The target is an alpha/beta hydrolase from Mycobacteriaceae, possibly a single domain of it: VPCLPRLGASSHAEELGVDAGRLAVVGDSAGGSLAAGVALAARDRGGPAICAQVLLYPGLDRDMSAPSITLLADAPMLSRDDIEYLHSLADTGTDPYLVPAYATDLSGLPPTIVVTAGCDPIRDWGERYAERLRDTGVQTTCTRYPGMYHGFLMRSEATARARVAIAEVGGLLRAKFDNPLRF

The starting antibody Fv, numbered sequentially along each chain, is: VH: QVQLVQSGGGLVQPGGSLRVSCAASGFTLSDYAMDWVRQAPGKGFEWVGRSRSEEYGYTTEYAASVRGRFTISRHTSEDLLYLELNTVKTEDTAVYFCARAILSLFGGFLFPGPFDIWGQGTMVTVSS VL: DIQMTQSPSSVSASVGDRVIITCRASQGVYKYLAWYQQKPGRAPRLLIYDASTLQSGVPSRFSGRGSGTEFTLTINSLQPEDFATYYCQQDYLIIPTFGGGTKVEIK

A model of the two together, with the target as the first chain:
């Protein structure tokens, strides 16, 4: 079963933000793809006012030719076979809200934080998406955490690297809420 | 039981103003994005504008042809939606419909879809 | 804005006929396409959304197909109450746009 989308942005925004204009969407794995899809839909179809998106080892694409898919095909926690199985469960067609990499234009999306795990077959999907965002002028932070497996933020309460990643994301979000962009 | 009942409209001279009203019953208006769509006599439909739900701050968007001249507003406690037409032109002559957008759940957020409930329409005639 | 083009602009048909109406978008709208029925002097009625999903209460003789830029509405066995004008509408972008309409008339 795919990971449920993380909706903590709305509940979490009430904890972190002061109004609907300071909402961040956050998601990990399949939830990361859903968070990115929500940002696209909000831009395109009049959804919520989103000021940031946080994509944690996100499943943004279906391109099985990405080098990390081959290099890390047998990675713990998520393998190439797992990805193929997950893809078989849903017909996304060409819908960019279900597969954000299919969007042809990423301009006008909110400032973005991408976290990738170095030992994750879908690592390159997240990093390619971050590069595309930068190419359109979206303020984008992308950090690869070496030695980490897919899902490392949700499954390891004690790792130093997970704590650093959480602190980095939290600090960036706090700074953004305190200092909104004025373009 | 769910319905939109419109009132207002009528004859107005070019450059004038009037207001069209839309009353909701059977559902909570503040939960929905609400749209205005017009149809000139013998013609098809042209979208006029949208007011987002309370959750999204009632923000509005307008078609370029009416931006700066028309205003969408709501009476928050009375389930009323308004369209104020200002500085009207003869090309604004049309039947004006209010419409409720279907709520589509995506990623835990609600997005407006196509229009499942329409008011009966209000004729606005702009003539000198 | 996304331009929506319907064909034909009118069709004359008899009760029992199969009627096919085509809608083309000037750019891809994926599945975000709706069909409406309007009778003279009345508000439109939603028939189909998401290209192929029947709205509750709409008879099964209506069906929709398509994705991307080309869509069809089919009325499989035309009934007397189906003589009306039909409109497509994309709801992919914030600004929805409508086709010019197809009038279905008694032959």
């Amino acid at each position: 079963v795919p990971c449920l989308p993380r909706l903590g942005a709305s509940s979490h925004a009430e904890e972190l933000g002061v109004d609907a204009g300071r909402l961040a969407v956050v998601g990990d794995s399949a939830g990361g793809s859903l968070a990115a899809g929500v940002a696209l839909a909000a831009r395109d179809r009049g959804g919520p006012a989103i000021c940031a998106q946080v994509l944690l080892y996100p499943g943004l694409d279906r391109d099985m030719s990405a080098p990390s898919i081959t290099l890390l095909a047998d990675a713990p926690m998520l393998s190439r076979d797992d990805i193929e199985y997950l893809h078989s469960l849903a017909d996304t067609g060409t819908d960019p809200y279900l597969v954000p990499a299919y969007a042809t234009d990423l301009s006008g999306l909110p400032p973005t934080i991408v976290v990738t795990a170095g030992c994750d077959p879908i690592r390159d999907w997240g990093e390619r998406y971050a590069e595309r965002l930068r190419d359109t002028g979206v303020q984008t932070t992308c950090t690869r955490y070496p030695g980490m497996y897919h899902g490392f933020l949700m499954r390891s309460e004690a790792t130093a690297r997970a704590r650093v990643a959480i602190a980095e994301v939290g600090g960036l979000l706090r700074a953004k809420f305190d200092n909104p962009l004025r373009f | 039981q769910v319905q939109l009942v419109q009132s207002g409209g009528g004859l107005v001279q070019p450059g004038g103003s009037l207001r069209v009203s839309c009353a909701a019953s059977g559902f909570t208006l503040s939960d929905y994005a609400m749209d205005w769509v017009r149809q000139a006599p013998g013609k098809g439909f042209e979208w006029v504008g949208r007011s987002r739900s309370e959750e999204y701050g009632y923000t509005t968007e307008y078609a370029a042809s009416v931006r700066g001249r028309f205003t969408i507003s709501r009476h928050t406690s009375e389930d009323l939606l308004y369209l104020e037409l200002n500085t009207v032109k003869t090309e604004d002559t049309a039947v004006y419909f209010c419409a409720r957008a279907i709520l589509s759940l995506f990623g835990g957020f609600l997005f407006p879809g196509p229009f499942d409930i329409w008011g009966q329409g209000t004729m606005v005639t702009v003539s000198s | 804005d996304i331009q929506m083009t319907q064909s034909p602009s009118s069709v004359s048909a008899s009760v029992g006929d199969r009627v096919i109406i085509t809608c083309r978008a000037s750019q891809g709208v994926y599945k975000y396409l709706a069909w409406y029925q309007q009778k003279p002097g009345r508000a439109p009625r939603l028939l189909i959304y998401d290209a192929s999903t029947l709205q509750s209460g709409v008879p099964s003789r209506f069906s929709g197909r398509g994705s991307g830029t080309e869509f069809t509405l089919t009325i499989n066995s035309l009934q007397p109450e189906d003589f009306a004008t039909y409109y497509c509408q994309q709801d992919y972008l914030i600004i929805p746009t409508f086709g010019g309409g197809t009038k279905v008339e008694i032959k």

Every structure and effect described here comes from computational prediction, with nothing measured.

The first round combines heavy-chain P112Y in CDR-H3 with light-chain Y32V in CDR-L1. The proline grazes target R45 and G46, while the tyrosine lies against target R45 and Y97. Predicted binding is much weaker, and the starting design remains the current lead. No reliable pose emerges, but valine may be too short to replace the ring, or tyrosine too bulky to replace the proline.

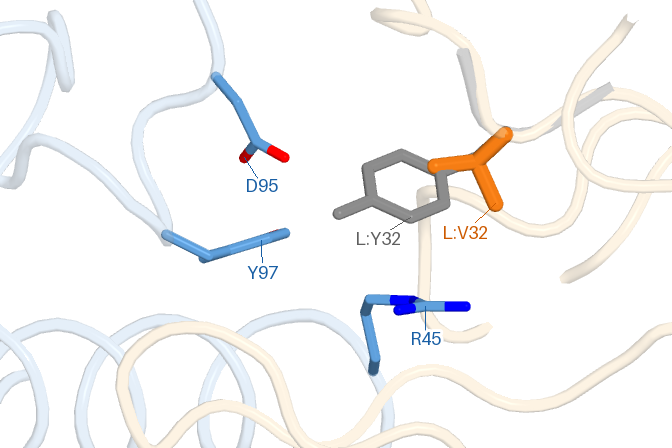
Light-chain Y32V overlaid on the earlier pose near target R45, D95 and Y97, with the old side chain gray, the new one orange and target residues blue. Throughout, dashed lines are the polar contacts of just the one model drawn; the discussion ignores those that don't recur across predictions.

Round 2 pairs heavy-chain E55D in CDR-H2 with light-chain Y92K in CDR-L3. E55 only brushes target A20, and Y92 rests on target Y97. Predicted binding is essentially unchanged, so the current lead stays. The aspartate makes no lasting contact, and the lysine skims target D44, R45 and Y97, suggesting that neither original side chain is essential here.

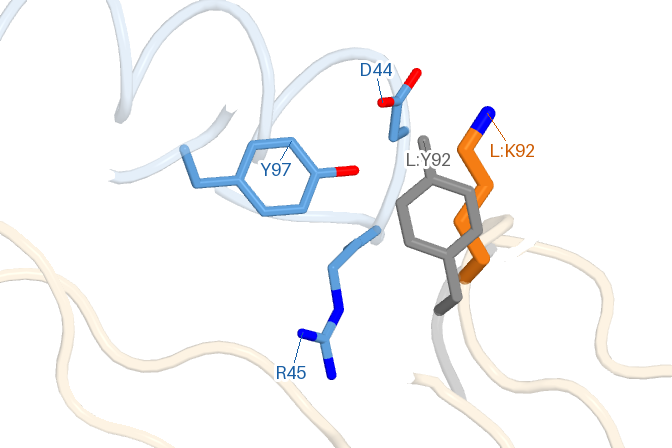
Light-chain Y92K beside target D44, R45 and Y97.

Round 3 tests heavy-chain F111L and light-chain D91E. F111, in CDR-H3, covers target A41, A42, G47 and P48, where a helix gives way to a loop. D91, in CDR-L3, forms a salt bridge and a backbone hydrogen bond with target R45. The variant ranks far worse and is dropped. Its placement is uncertain, but leucine offers less flat surface, and the longer glutamate could misalign the salt bridge.

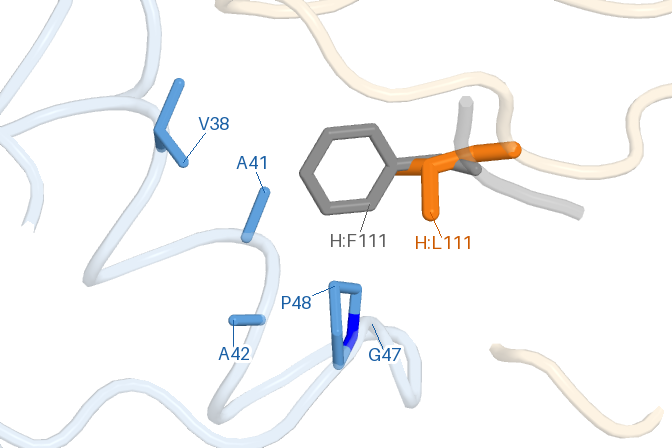
Heavy-chain F111L with target V38, A41, A42, G47 and P48.

Round 4 makes two heavy-chain substitutions, L29F in CDR-H1 and Y56N in CDR-H2. L29 has no steady contact with the target, whereas Y56 leans on target P48. Predicted binding is stronger, and this variant becomes the current lead. F29 also stays off the target, N56 lightly touches G46, G47 and P48, and light-chain Y30 gains contact with target D95. A smaller polar residue may suit this glycine-rich loop, although an indirect effect of F29 is also possible.

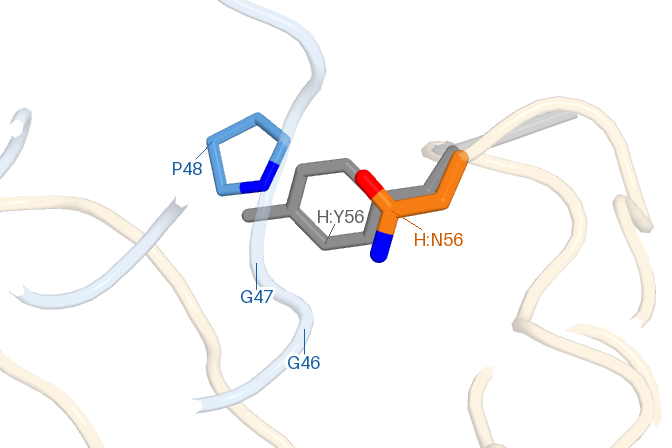
Heavy-chain Y56N beside target G46, G47 and P48.

In round 5, heavy-chain F111L is paired with light-chain Y30H. F111 spans the end of the target helix, and Y30, in CDR-L1, sits against target D95 and P96. The result is a far poorer predicted binder, with no dependable pose, and is discarded. Two such results with F111L cast suspicion on losing the phenylalanine, though neither isolates it.

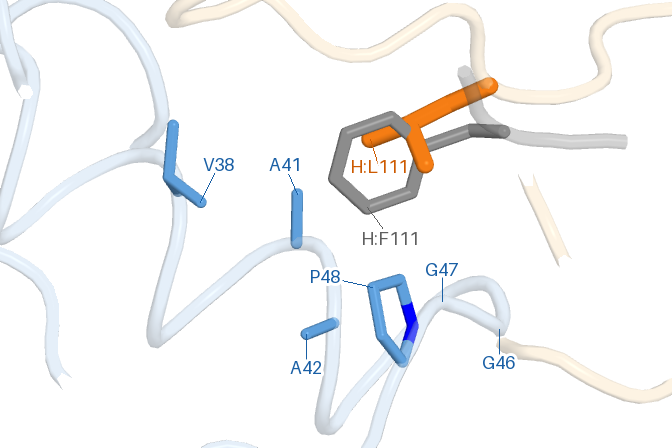
Heavy-chain F111L with target V38, A41, A42, G46, G47 and P48.

Round 6 introduces heavy-chain G107K and light-chain Y30G. G107, in CDR-H3, lies just within reach of target R6, L34 and V38, while Y30 contacts target D95 and P96. Predicted binding is sharply reduced, and the current lead is retained. The variant cannot be placed with confidence. Lysine may be unwelcome beside nonpolar residues and an arginine, while glycine removes the ring that met P96.

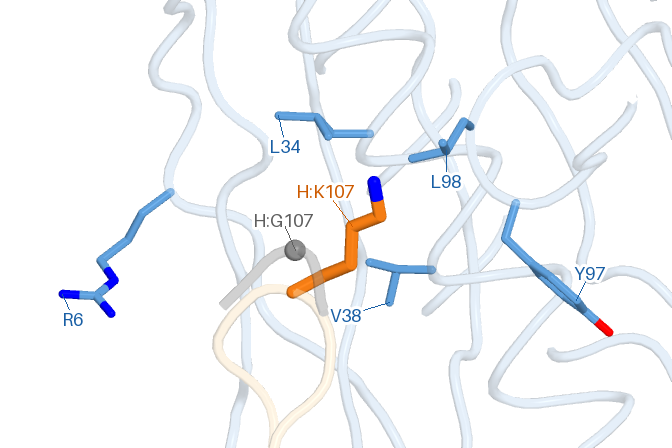
Heavy-chain G107K near target R6, L34, V38, Y97 and L98.

Round 7 changes two CDR-H3 residues, with heavy-chain F106S and F111V. F106 nestles among target L34, G37, V38 and Y97, and F111 covers A41, A42, G47 and P48. The pair is predicted to destabilize the complex severely and is not kept. No trustworthy pose remains, plausibly because so much nonpolar surface is lost at once.

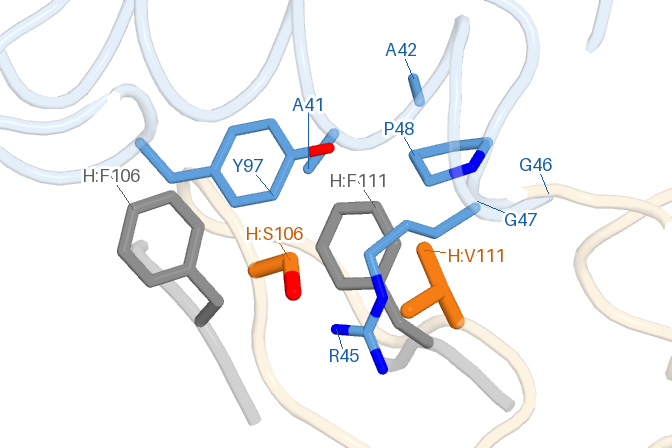
Heavy-chain F106S and F111V overlaid on the earlier pose, with target A41, A42, R45, G46, G47, P48 and Y97.

Round 8 brings heavy-chain R52Q and light-chain I95T. R52, in CDR-H2, hydrogen bonds to the backbone of target G46 and G47, while I95, in CDR-L3, makes no persistent target contact. The variant ranks better and takes over as the current lead. Q52 merely brushes the glycines, and T95 stays off the target. Heavy-chain N56 gains target G47, F106 gains L98, and F111 trades G47 for G46, while light-chain Y30 loses D95 and I94 loses some packing with D44. The shorter, neutral glutamine may let neighboring residues settle differently, but its effect cannot be separated from that of T95.

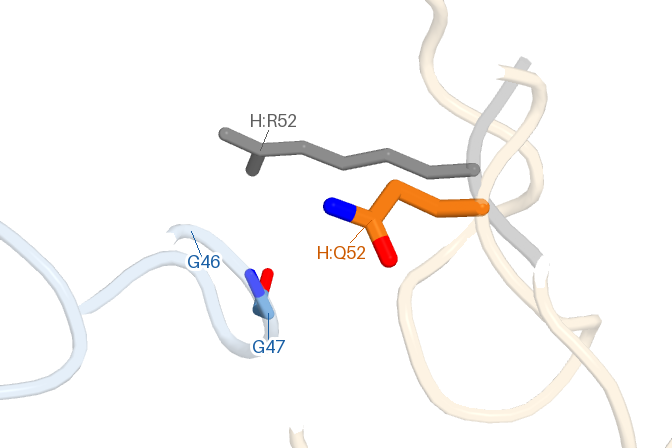
Heavy-chain R52Q beside target G46 and G47.

Round 9 applies heavy-chain Q52R and N56Y, restoring both starting residues. Q52 lightly touches target G46 and G47, and N56 lies against G47 and P48. Predicted binding is much weaker, so the current lead stands. R52 recovers its backbone hydrogen bonds and Y56 its contact with P48, while heavy-chain F111 moves from G46 back to G47. Since F29 and T95 are still present, the smaller CDR-H2 pair appears to matter, despite making fewer hydrogen bonds.

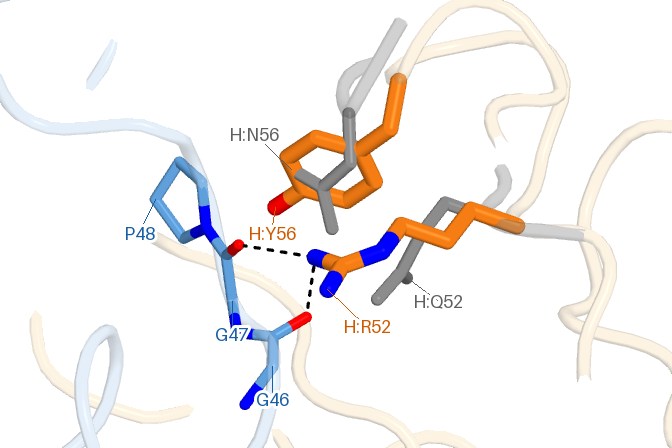
Heavy-chain Q52R and N56Y with target G46, G47 and P48.

Round 10 joins heavy-chain N56S to light-chain L93F. N56 meets target G47 and P48, while L93, in CDR-L3, now only skims target D44 and R45. This variant ranks far worse and is set aside. S56 has just a faint hold on the loop, and F93 grazes only D44, although light-chain Y32 gains a hydrogen bond to target D95. Serine may be too short, but these modest changes do not fully explain so large a drop.

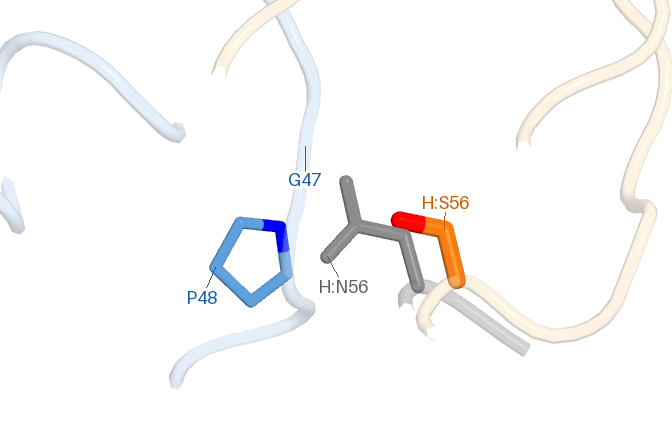
Heavy-chain N56S beside target G47 and P48.

Round 11 combines heavy-chain F106S and light-chain Y92K. F106 contacts target L34, G37, V38, Y97 and L98, while Y92 rests on Y97 and now hydrogen bonds to D44. Predicted binding is greatly reduced, and the variant is rejected. The pose shifts: S106 still meets Y97 and hydrogen bonds to R45 but leaves the nonpolar patch, K92 makes only glancing contacts, and heavy-chain N56 loses its packing against the loop. Because Y92K was tolerated in an earlier background, F106S is the likelier cause.

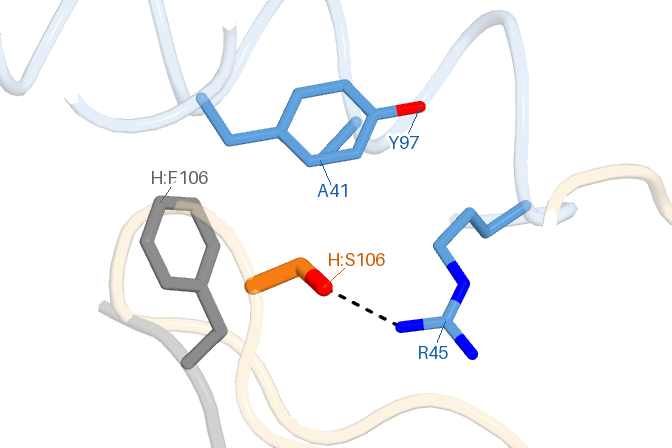
Heavy-chain F106S with target A41, R45 and Y97, the old binder overlaid on the new pose.

Round 12 tries heavy-chain F106L and light-chain I94L. F106 occupies the same nonpolar patch. I94, in CDR-L3, lies against target R45 and G46 and shares a backbone-to-backbone hydrogen bond with D44. Predicted binding is weaker, and the current lead holds. L106 keeps only V38 and Y97, while L94 preserves the hydrogen bond but loses G46. New polar contacts, including a salt bridge from light-chain K31 to target D95, apparently do not offset the lost packing.

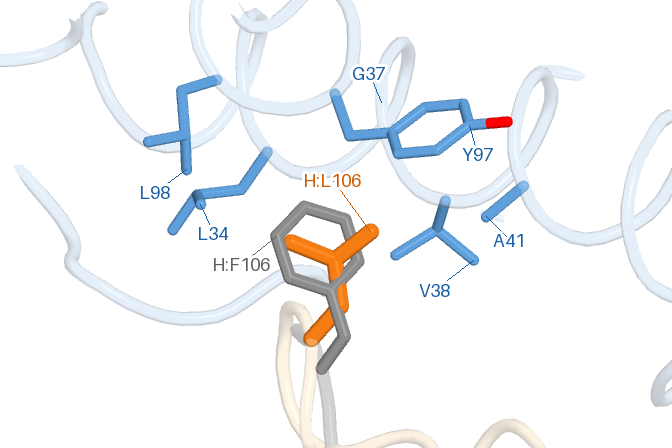
Heavy-chain F106L among target L34, G37, V38, A41, Y97 and L98.

In round 13 the substitutions are heavy-chain F106Y and light-chain D91Y. F106 bridges the target helix and the Y97 loop, and D91 pairs with target R45. They are predicted to destabilize the complex strongly and are not carried forward. Y106 keeps most of the original contacts and adds a hydrogen bond to the Y97 backbone, whereas Y91 loses both the salt bridge and the hydrogen bond to R45. Removal of the negative charge is therefore the more plausible explanation.

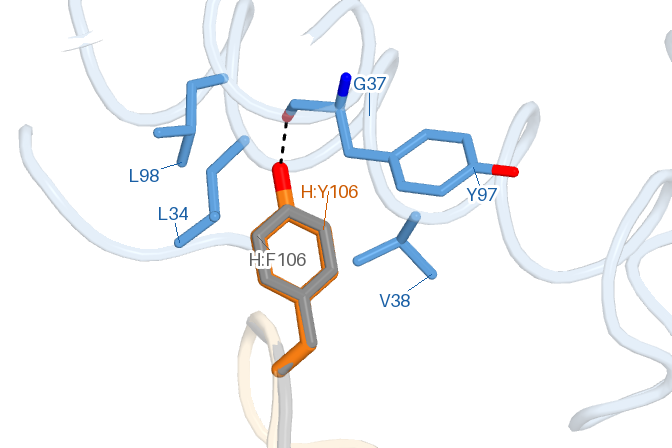
Heavy-chain F106Y among target L34, G37, V38, Y97 and L98.

Round 14 pairs heavy-chain F106I with light-chain Y92H. Both original rings touch target Y97, with F106 also reaching L34, G37, V38 and L98, and Y92 bonding to D44. The variant is a poorer predicted binder and is dropped. I106 contacts only A41 and Y97, H92 hydrogen bonds to Y97, and light-chain Y32 loses its packing with R45. Like leucine, isoleucine seems unable to span the patch that an aromatic ring covers.

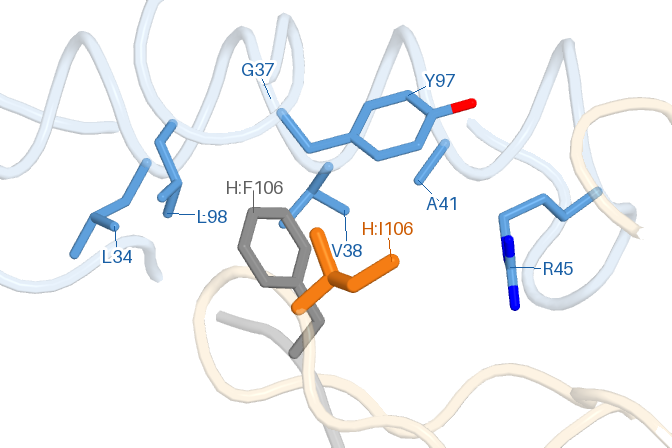
Heavy-chain F106I with target L34, G37, V38, A41, R45, Y97 and L98.

Round 15 makes heavy-chain A33S in CDR-H1 and A101D in CDR-H3. Neither alanine is in steady contact with the target. Predicted binding is improved, making this the current lead. The new residues also stay off the target, yet heavy-chain Q52 now hydrogen bonds to the G47 backbone and P112 makes a backbone hydrogen bond to R45, while N56 loses P48. One or both substitutions may act indirectly by shaping the binding loops.

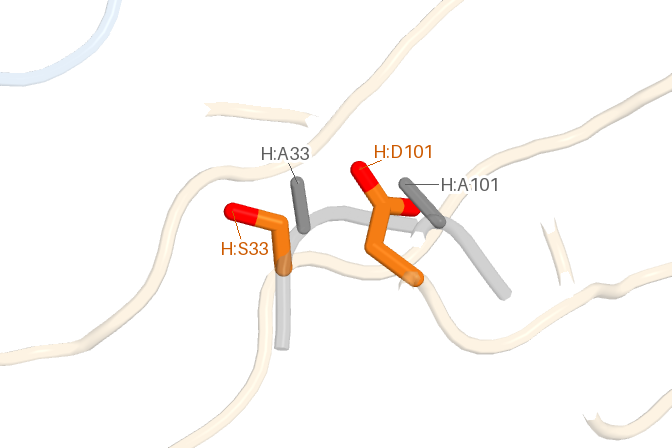
Heavy-chain A33S and A101D, with no target residue close enough to be drawn.

Round 16 tests heavy-chain G108T and light-chain I94T. G108, in CDR-H3, has no lasting target contact, while I94 bonds to the backbone of target D44 and contacts R45 and G46. The variant ranks far worse, lacks a reliable pose and is discarded. Threonine could restrict a turn that needs glycine at 108, or supply too little nonpolar surface at 94.

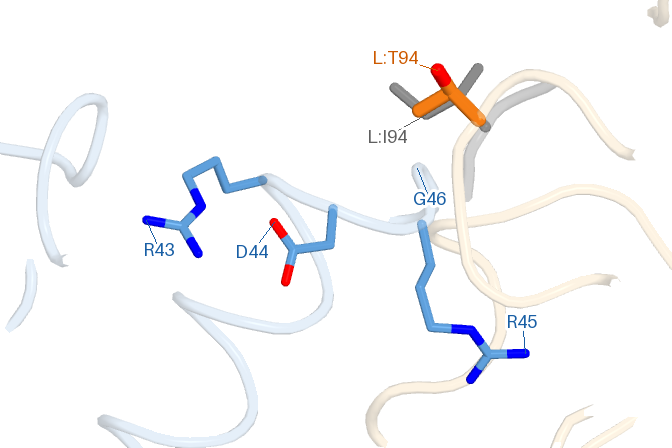
Light-chain I94T overlaid on the earlier pose near target R43, D44, R45 and G46.

Round 17 alters CDR-H3 with heavy-chain L110M and P112L. L110 brushes target G47 and P48, while P112 rests on G46 and hydrogen bonds through its backbone to R45. Predicted binding is much weaker, and the current lead is kept. As with P112Y, no convincing pose is found, which hints that proline's rigidity supports the loop, though both replacements came with another substitution.

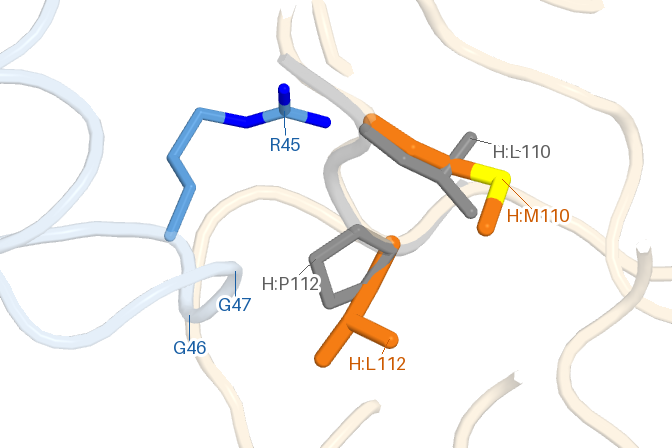
Heavy-chain P112L and L110M near target R45, G46 and G47.

The best design overall comes from round 15 and is a far better predicted binder than the start, with a confidently modelled interface. It carries heavy-chain L29F, A33S, R52Q, Y56N and A101D, together with light-chain I95T: VH: QVQLVQSGGGLVQPGGSLRVSCAASGFTFSDYSMDWVRQAPGKGFEWVGRSQSEENGYTTEYAASVRGRFTISRHTSEDLLYLELNTVKTEDTAVYFCARDILSLFGGFLFPGPFDIWGQGTMVTVSS VL: DIQMTQSPSSVSASVGDRVIITCRASQGVYKYLAWYQQKPGRAPRLLIYDASTLQSGVPSRFSGRGSGTEFTLTINSLQPEDFATYYCQQDYLITPTFGGGTKVEIK

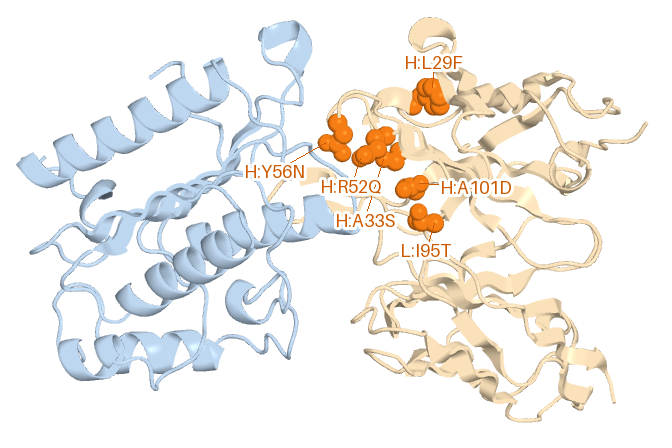
The whole final complex, with the target pale blue, the binder pale orange and side chains that differ from the start as orange spheres.

Against this target, the predictions favor an aromatic CDR-H3. Heavy-chain F106 spans target L34, G37, V38, Y97 and L98, while F111 covers A41, A42, G46 and P48. F109, never substituted, reaches L23, V25, V38 and P48. They also favor a short acidic side chain at light-chain 91 to pair with target R45, which light-chain Y32, Y92 and I94 and heavy-chain P112 surround. Light-chain I94 also bonds to the D44 backbone, and Y30 lies on P96. Beside target G46 and G47, the neutral amides of heavy-chain Q52 and N56 are preferred to the arginine and tyrosine pair.

The predictions argue against shrinking heavy-chain F106 or F111, replacing light-chain D91, or disturbing the glycines and proline at heavy-chain 107, 108 and 112. Extra hydrogen bonds are no assured substitute for lost packing, and positions off the interface are worth exploring. Because every round changes two residues, these preferences for individual positions remain inferences.